# Refining an antibody against replication factor A protein 3

The antibody in this study covers a surface built mostly from β-strands, bordered by loops and a short helix, on replication factor A protein 3 from Mucorales. Exposed hydrophobic side chains lie there beside polar and acidic ones.

Target sequence: MDKPTPRINSSLREKYIGQTVRVIGKLVSLSGDTAVLESTDNGQILVHVNGESRWGTDYIEVIGQVEPDFTLKEFKTTNLGNDFS

Starting antibody Fv: VH: EVQLQESGPSLVKPSQTLSLTCSVTGDSVSRDAWSWIRKFPGNKLEYMGYIAIDGSTYYHPSLKSRISITRDTSKNQYYLQLNSVTTEDTATYYCARFDGAYWGQGTSVTVSS VL: DIVLTQSPATLSVTPGDSVSLSCRASQSIGSYLHWYQQKSHESPRLLIKYASQSISGIPSRFSGSGSGTDFTLSINSVETEDFGMYFCQQIVNSSRTFGGGTKLEIK

The prefixes H: and L: mark the antibody's heavy and light chains, and residues without a prefix belong to the target. Numbering runs sequentially along each chain rather than following an antibody scheme. All structures and binding effects here are computed, and none has been tested by experiment.

Each trial alters the baseline, the best design so far, and is compared with it.

## Trial 1: L:Y32F

With L:Y32F in CDR-L1, predicted binding is greatly reduced. L:Tyr32 packs against Ile45, Leu46 and Phe70, and hydrogen bonds to Arg13 and the backbones of Leu46 and Phe70. Phenylalanine keeps the ring but lacks the hydroxyl, which this design may depend on. The variant has no reliable pose in which to check that idea, and the baseline stands.

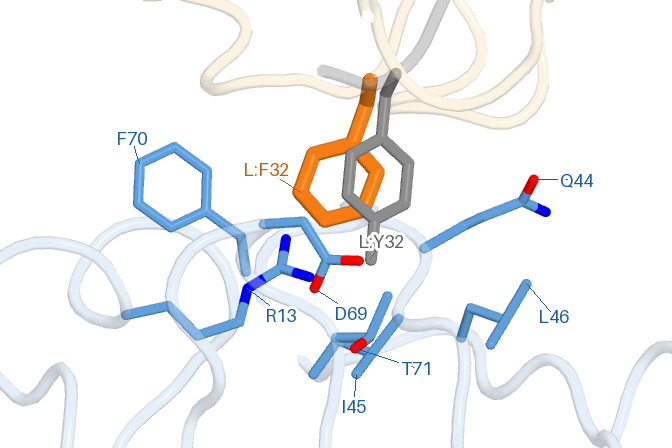
L:Y32F near Arg13, Leu46 and Phe70, with the old side chain in gray, the new one in orange and target residues in blue. Only one of the repeated predictions is pictured each time, with dashes for its possible hydrogen bonds; a bond that most other predictions lack is treated as absent in the text.

## Trial 2: L:V92I and L:S94T

The CDR-L3 pair L:V92I and L:S94T comes out far behind in the prediction and is dropped. L:Val92 makes a backbone hydrogen bond with Gln44, while L:Ser94 hydrogen bonds to Glu38 and Gln44. Each substitution adds a methyl group, which could crowd this polar network, but the placement of the antibody becomes uncertain and neither can be singled out.

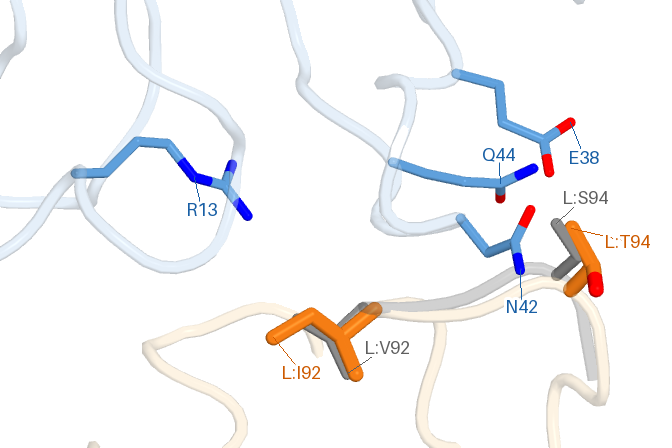
L:V92I and L:S94T overlaid on the baseline pose, near Glu38, Asn42 and Gln44.

## Trial 3: L:V92Y and L:R96N

Predicted binding is improved by L:V92Y and L:R96N, both in CDR-L3. L:Tyr92 keeps valine's backbone bond with Gln44 and adds packing against Phe70, a natural partner for an aromatic ring. L:Asn96 hydrogen bonds to Gln44 as arginine did, using a shorter, neutral side chain. Gln44 also gains a bond to the L:Ile91 backbone and loses one to H:Tyr50. The pair shares the credit and enters the baseline.

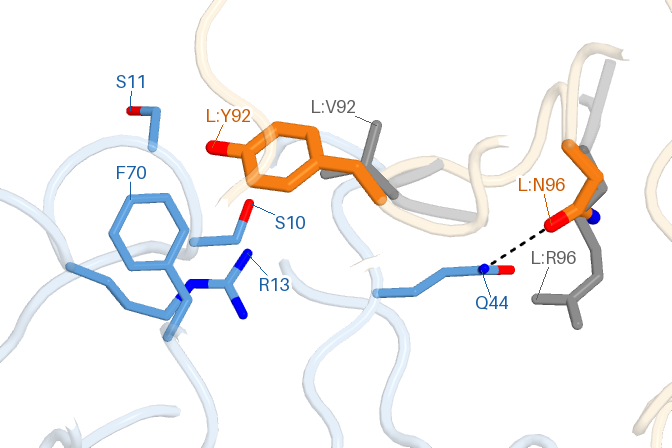
L:V92Y and L:R96N with Arg13, Gln44 and Phe70.

## Trial 4: H:R31A

H:R31A in CDR-H1 is predicted to be very harmful and is set aside. H:Arg31 only grazes Leu30, yet the alanine variant cannot be placed with confidence. The contacts do not explain so large an effect, although the arginine's charge or its influence on the loop might matter.

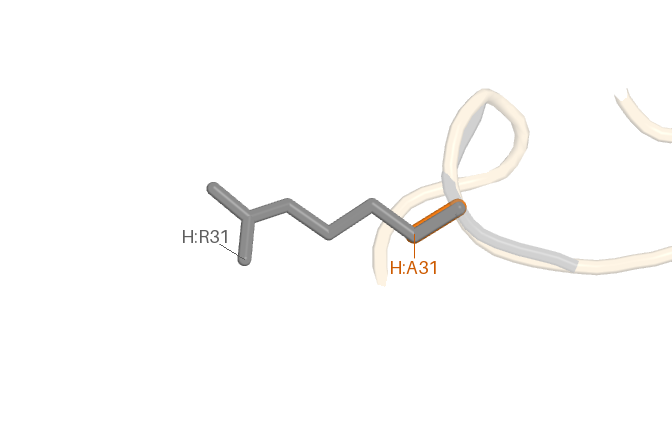
H:R31A overlaid on the baseline pose, with no target residue close enough to draw.

## Trial 5: H:A33D

H:A33D, also in CDR-H1, falls far behind in the prediction. H:Ala33 rests its methyl group on Val28. Aspartate would press a charge against that hydrophobic side chain, giving up contact with water for little in return. This is a plausible cause, though the variant yields no dependable pose. Alanine stays.

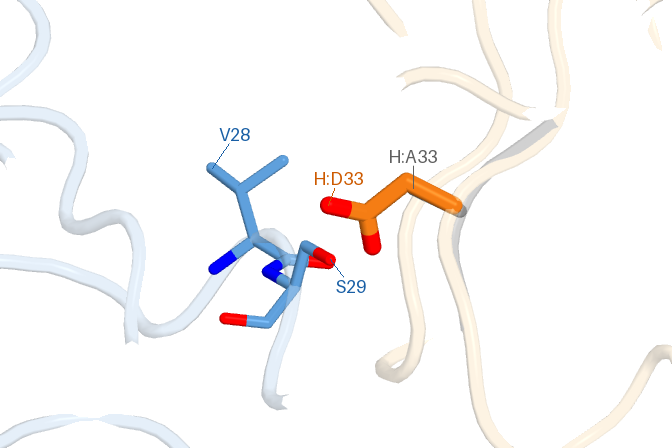
H:A33D overlaid on the baseline pose, beside Val28 and Ser29.

## Trial 6: L:Y32F

L:Y32F, now made on the baseline carrying L:Tyr92 and L:Asn96, comes out ahead in the prediction and is adopted. The ring still packs on Leu46, Phe70 and Thr71, but loses tyrosine's hydrogen bonds and its contact with Ile45. L:Ser94 picks up its bond to Glu38 again.

This substitution fared very badly in trial 1, and only the CDR-L3 pair separates the two backgrounds. Perhaps L:Tyr92, which also leans on Phe70, supports this region enough to make the hydroxyl dispensable. A substitution's value can depend on its neighbors.

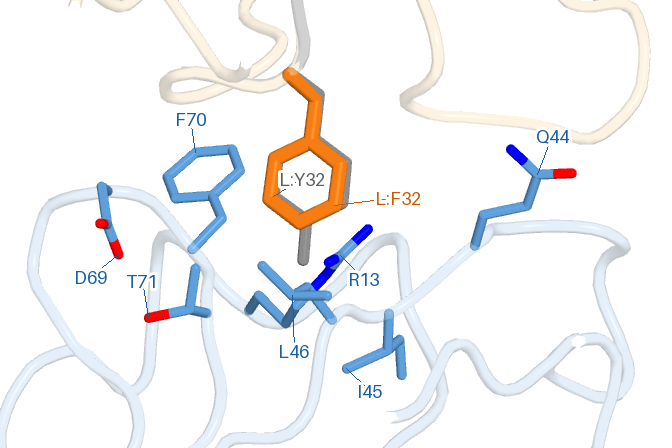
L:Y32F with Arg13, Ile45, Leu46, Phe70 and Thr71.

## Trial 7: H:Y50W

Predicted binding is reduced by H:Y50W in CDR-H2. Tryptophan packs on Val28 as tyrosine does, but loses the hydrogen bond to Glu38. H:Tyr58 gains contacts with Lys26 and Glu38, while H:Ala33 and H:Phe98 come off Val28 and L:Ser94 releases Glu38. The larger ring appears to disturb its neighbors, and tyrosine is retained.

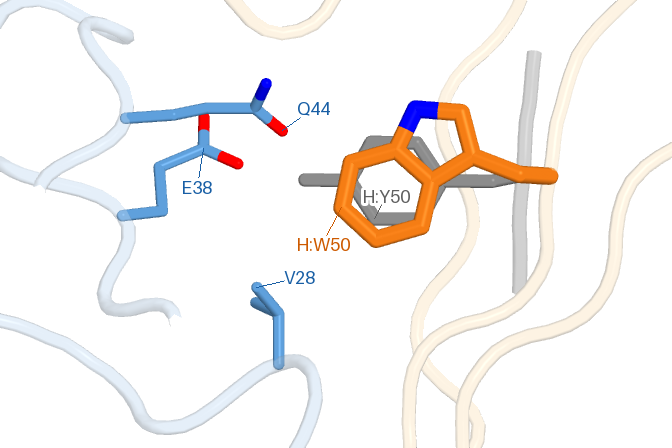
H:Y50W near Val28, Glu38 and Gln44.

## Trial 8: H:I53P and L:N96D

Combining H:I53P in CDR-H2 with L:N96D in CDR-L3 is predicted to be very harmful, so neither is kept. H:Ile53 packs on Leu27 and Val28 and forms a backbone hydrogen bond with Val28, while L:Asn96 bonds to Gln44. Proline has no backbone NH to donate, and aspartate replaces an amide with a charged group that only accepts hydrogen bonds. Either could be responsible, and no clear pose emerges.

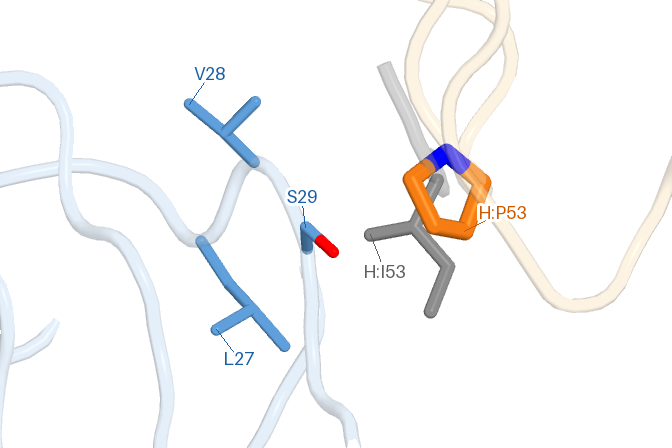
H:I53P overlaid on the baseline pose, beside Leu27, Val28 and Ser29.

## Trial 9: H:F98M

H:F98M in CDR-H3 comes out behind in the prediction. H:Phe98 spans Val28, Ser29 and Val36, whereas methionine packs only on Val28. The hydrogen bond from H:Asp32 to Ser29 also disappears. A broad, rigid ring seems to cover this patch better than a flexible chain, and phenylalanine remains.

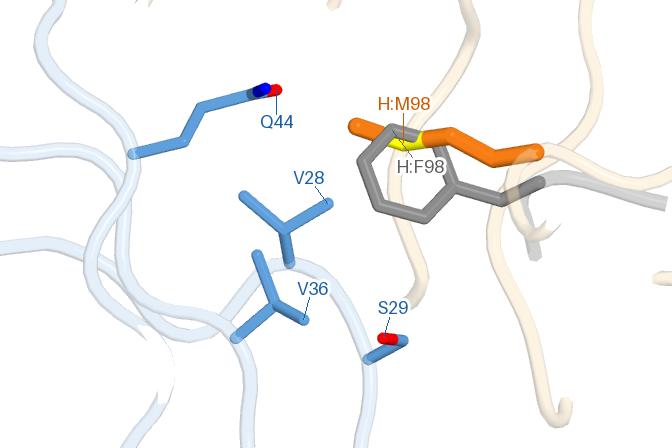
H:F98M with Val28, Ser29 and Val36.

## Trial 10: L:S28D

L:S28D in CDR-L1 is predicted to be harmful and is not carried forward. Serine sits at the rim of the interface, just brushing Glu14 and Phe70. Aspartate brings a negative charge close to Glu14, and L:Ser31 loses its backbone bond with Asp69. Repulsion may be nudging the loop out of place.

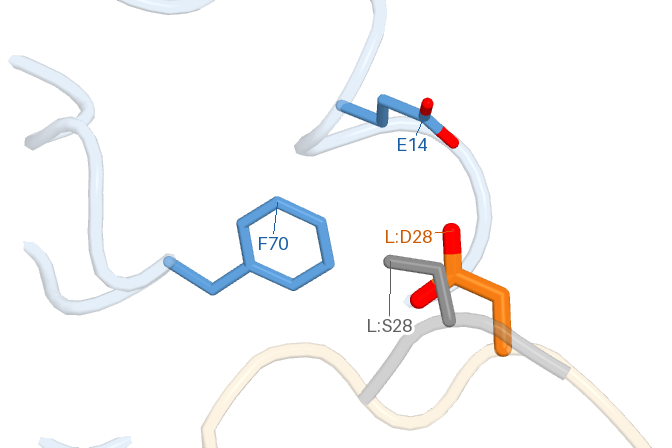
L:S28D near Glu14 and Phe70.

## Trial 11: H:D54H

With H:D54H in CDR-H2, predicted binding is improved. The aspartate makes only glancing contact with Lys26, whereas histidine packs against Asp58 in a target loop. Trading a negative charge for a ring probably suits that acidic neighbor. The H:Asp32 bond and H:Phe98 packing at Ser29 are both lost, but the variant becomes the baseline.

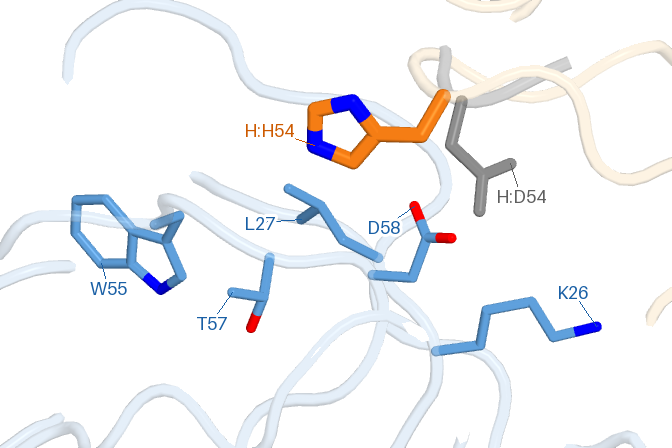
H:D54H with Lys26, Trp55, Thr57 and Asp58.

## Trial 12: L:G30K

The CDR-L1 substitution L:G30K comes out behind in the prediction. Glycine scarcely reaches Asp69 and Phe70, while lysine forms a salt bridge with Glu14 and packs on Phe70. H:Ala33 and H:His54 gain contacts too. However, L:Ser31 loses its backbone bond with Asp69, L:Phe32 leaves Thr71, and L:Tyr92 leaves Phe70. An exposed salt bridge apparently cannot repay that disruption, so glycine stays.

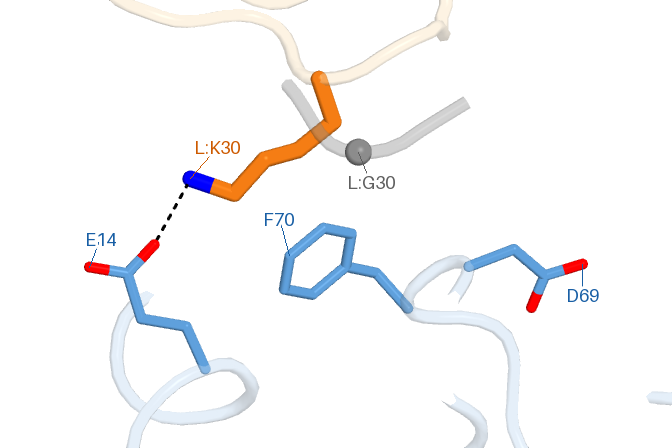
L:G30K near Glu14, Asp69 and Phe70.

## Trial 13: H:Y58W

H:Y58W in CDR-H2 leaves predicted binding essentially unchanged. Tyrosine lightly touches Glu38, and tryptophan does little more, skimming Glu38 and Asn42, while L:Ser94 loses its bond to Gln44. This peripheral position seems to accept a larger ring without benefiting from it. The baseline keeps tyrosine.

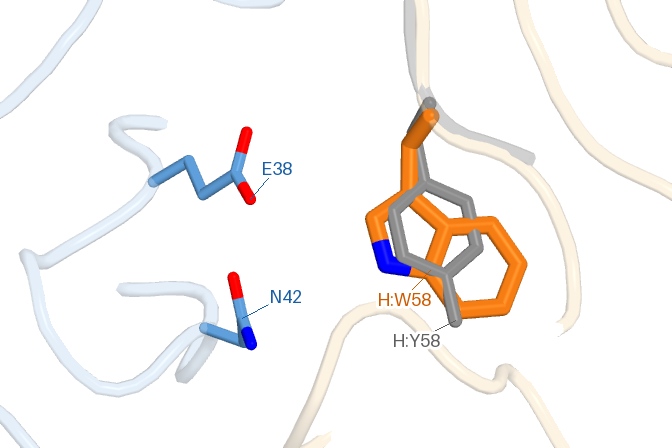
H:Y58W beside Glu38 and Asn42.

## Trial 14: L:G30Y and L:S94H

Predicted binding is greatly reduced by L:G30Y in CDR-L1 together with L:S94H in CDR-L3. Unlike glycine, L:Tyr30 packs on Glu14 and Phe70 and bonds to the Ser11 backbone. L:His94 keeps the Glu38 bond and the backbone pairing with Asn42, and packs on both, but loses serine's bond to Gln44 and its additional bond to the Asn42 backbone.

Elsewhere, heavy-chain contacts shift, L:Phe32 comes off Leu46, and L:Ser31 lets go of Asp69. The added bulk may displace established contacts, though the blame cannot be divided. Both substitutions are discarded.

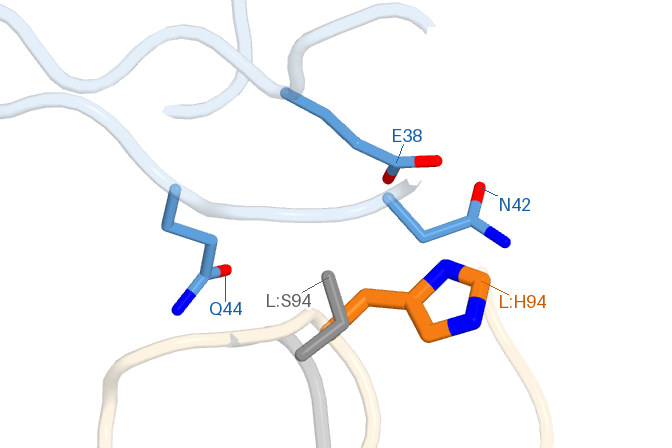
L:S94H with Glu38, Asn42 and Gln44.

## Trial 15: L:S28K and L:S31T

Together, L:S28K and L:S31T in CDR-L1 are predicted to be harmless but no real help. Lysine turns serine's faint contact with Glu14 into packing and a salt bridge. Threonine packs on Asp69 in place of serine's backbone bond. A gain and a loss may cancel, or both may be minor, and the baseline is left as it is.

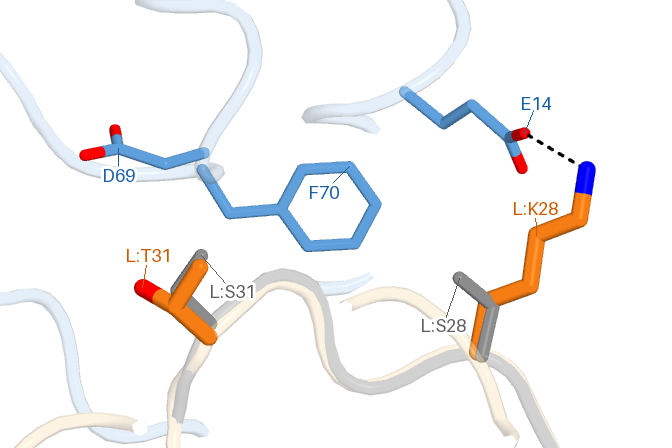
L:S28K and L:S31T near Glu14, Asp69 and Phe70.

## Trial 16: L:S95P

L:S95P in CDR-L3 is predicted to be helpful and joins the baseline. Neither serine nor proline makes lasting contact with the target. H:Phe98 now packs on Gln44, while the L:Ile91 bond to Gln44 and one L:Ser94 bond to the Asn42 backbone are lost. These changes do not clearly explain the gain. Proline restricts the backbone, so it may hold the loop in a shape suited to binding.

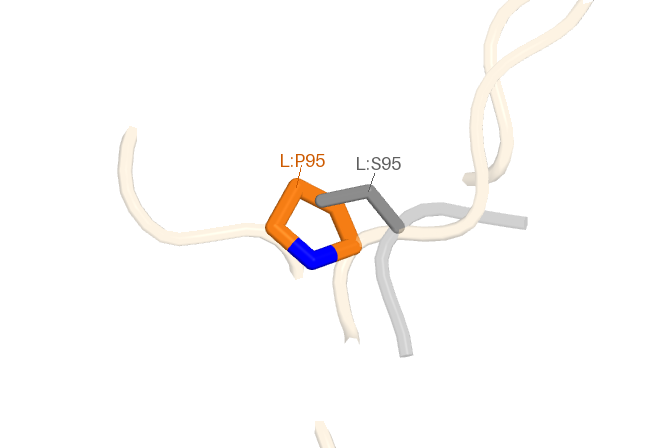
L:S95P, with no target residue close enough to draw.

## Trial 17: H:G100N

With H:G100N in CDR-H3, predicted binding is about the same. Neither glycine nor asparagine steadily engages the target. L:Tyr92 gains a hydrogen bond to the Ser10 backbone and H:Phe98 loses its packing on Gln44, indirect shifts that may offset each other. Glycine is retained.

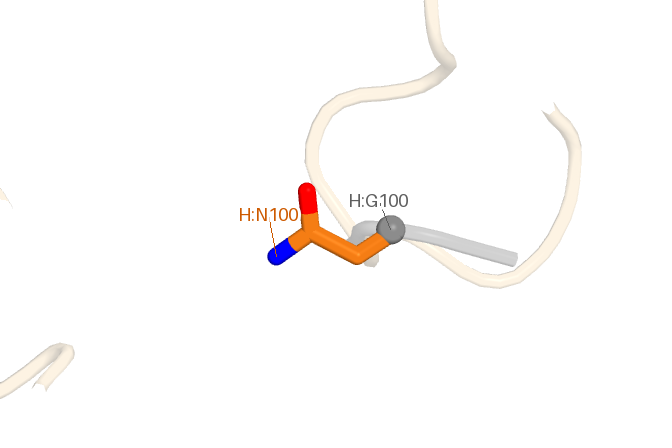
H:G100N, with no target residue near enough to be shown.

## The resulting design

The best design is the one from trial 16, carrying H:D54H, L:Y32F, L:V92Y, L:S95P and L:R96N. It comes out far ahead of the starting antibody in the prediction, and its interface is modeled with confidence.

Final antibody Fv: VH: EVQLQESGPSLVKPSQTLSLTCSVTGDSVSRDAWSWIRKFPGNKLEYMGYIAIHGSTYYHPSLKSRISITRDTSKNQYYLQLNSVTTEDTATYYCARFDGAYWGQGTSVTVSS VL: DIVLTQSPATLSVTPGDSVSLSCRASQSIGSFLHWYQQKSHESPRLLIKYASQSISGIPSRFSGSGSGTDFTLSINSVETEDFGMYFCQQIYNSPNTFGGGTKLEIK

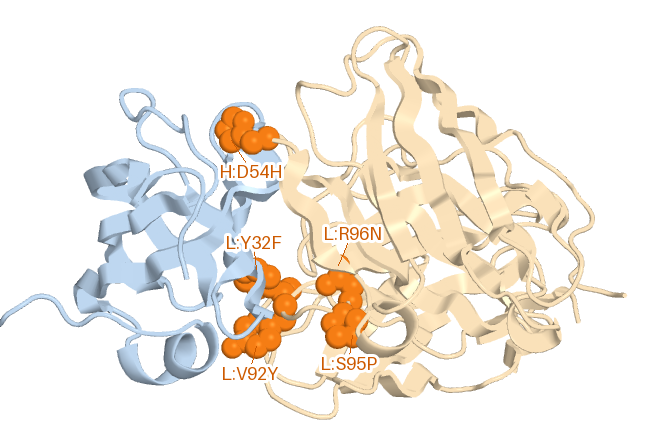
The final complex, with the target in pale blue, the antibody in pale orange and the side chains that differ from the start as orange spheres.

## What this target wants from a binder

The predictions favor close hydrophobic packing around Val28: small H:Ala33 and H:Ala52, H:Ile53 with its backbone bond, and the rings of H:Tyr50 and H:Phe98. At the nearby loop containing Trp55 and Asp58, they prefer histidine to aspartate at H:54.

Around Glu38, Asn42 and Gln44, the favored design offers neutral hydrogen-bonding groups from H:Tyr50, L:Ser94 and L:Asn96, with L:Pro95 possibly steadying the loop. Leu46 and Phe70 suit aromatic partners, supplied by L:Phe32, L:Tyr50 and L:Tyr92, although phenylalanine at L:32 is favored only once L:Tyr92 and L:Asn96 are present.

The predictions discourage negative charge beside Val28 or Glu14, tryptophan at H:50, methionine at H:98 and alanine in place of H:Arg31. Designs that enlarge L:Gly30 or L:Ser94 also fall behind, though the L:94 changes are seen only in pairs. Neither design with a new salt bridge to Glu14 comes out ahead, so an added contact at the rim is best judged alongside what it displaces.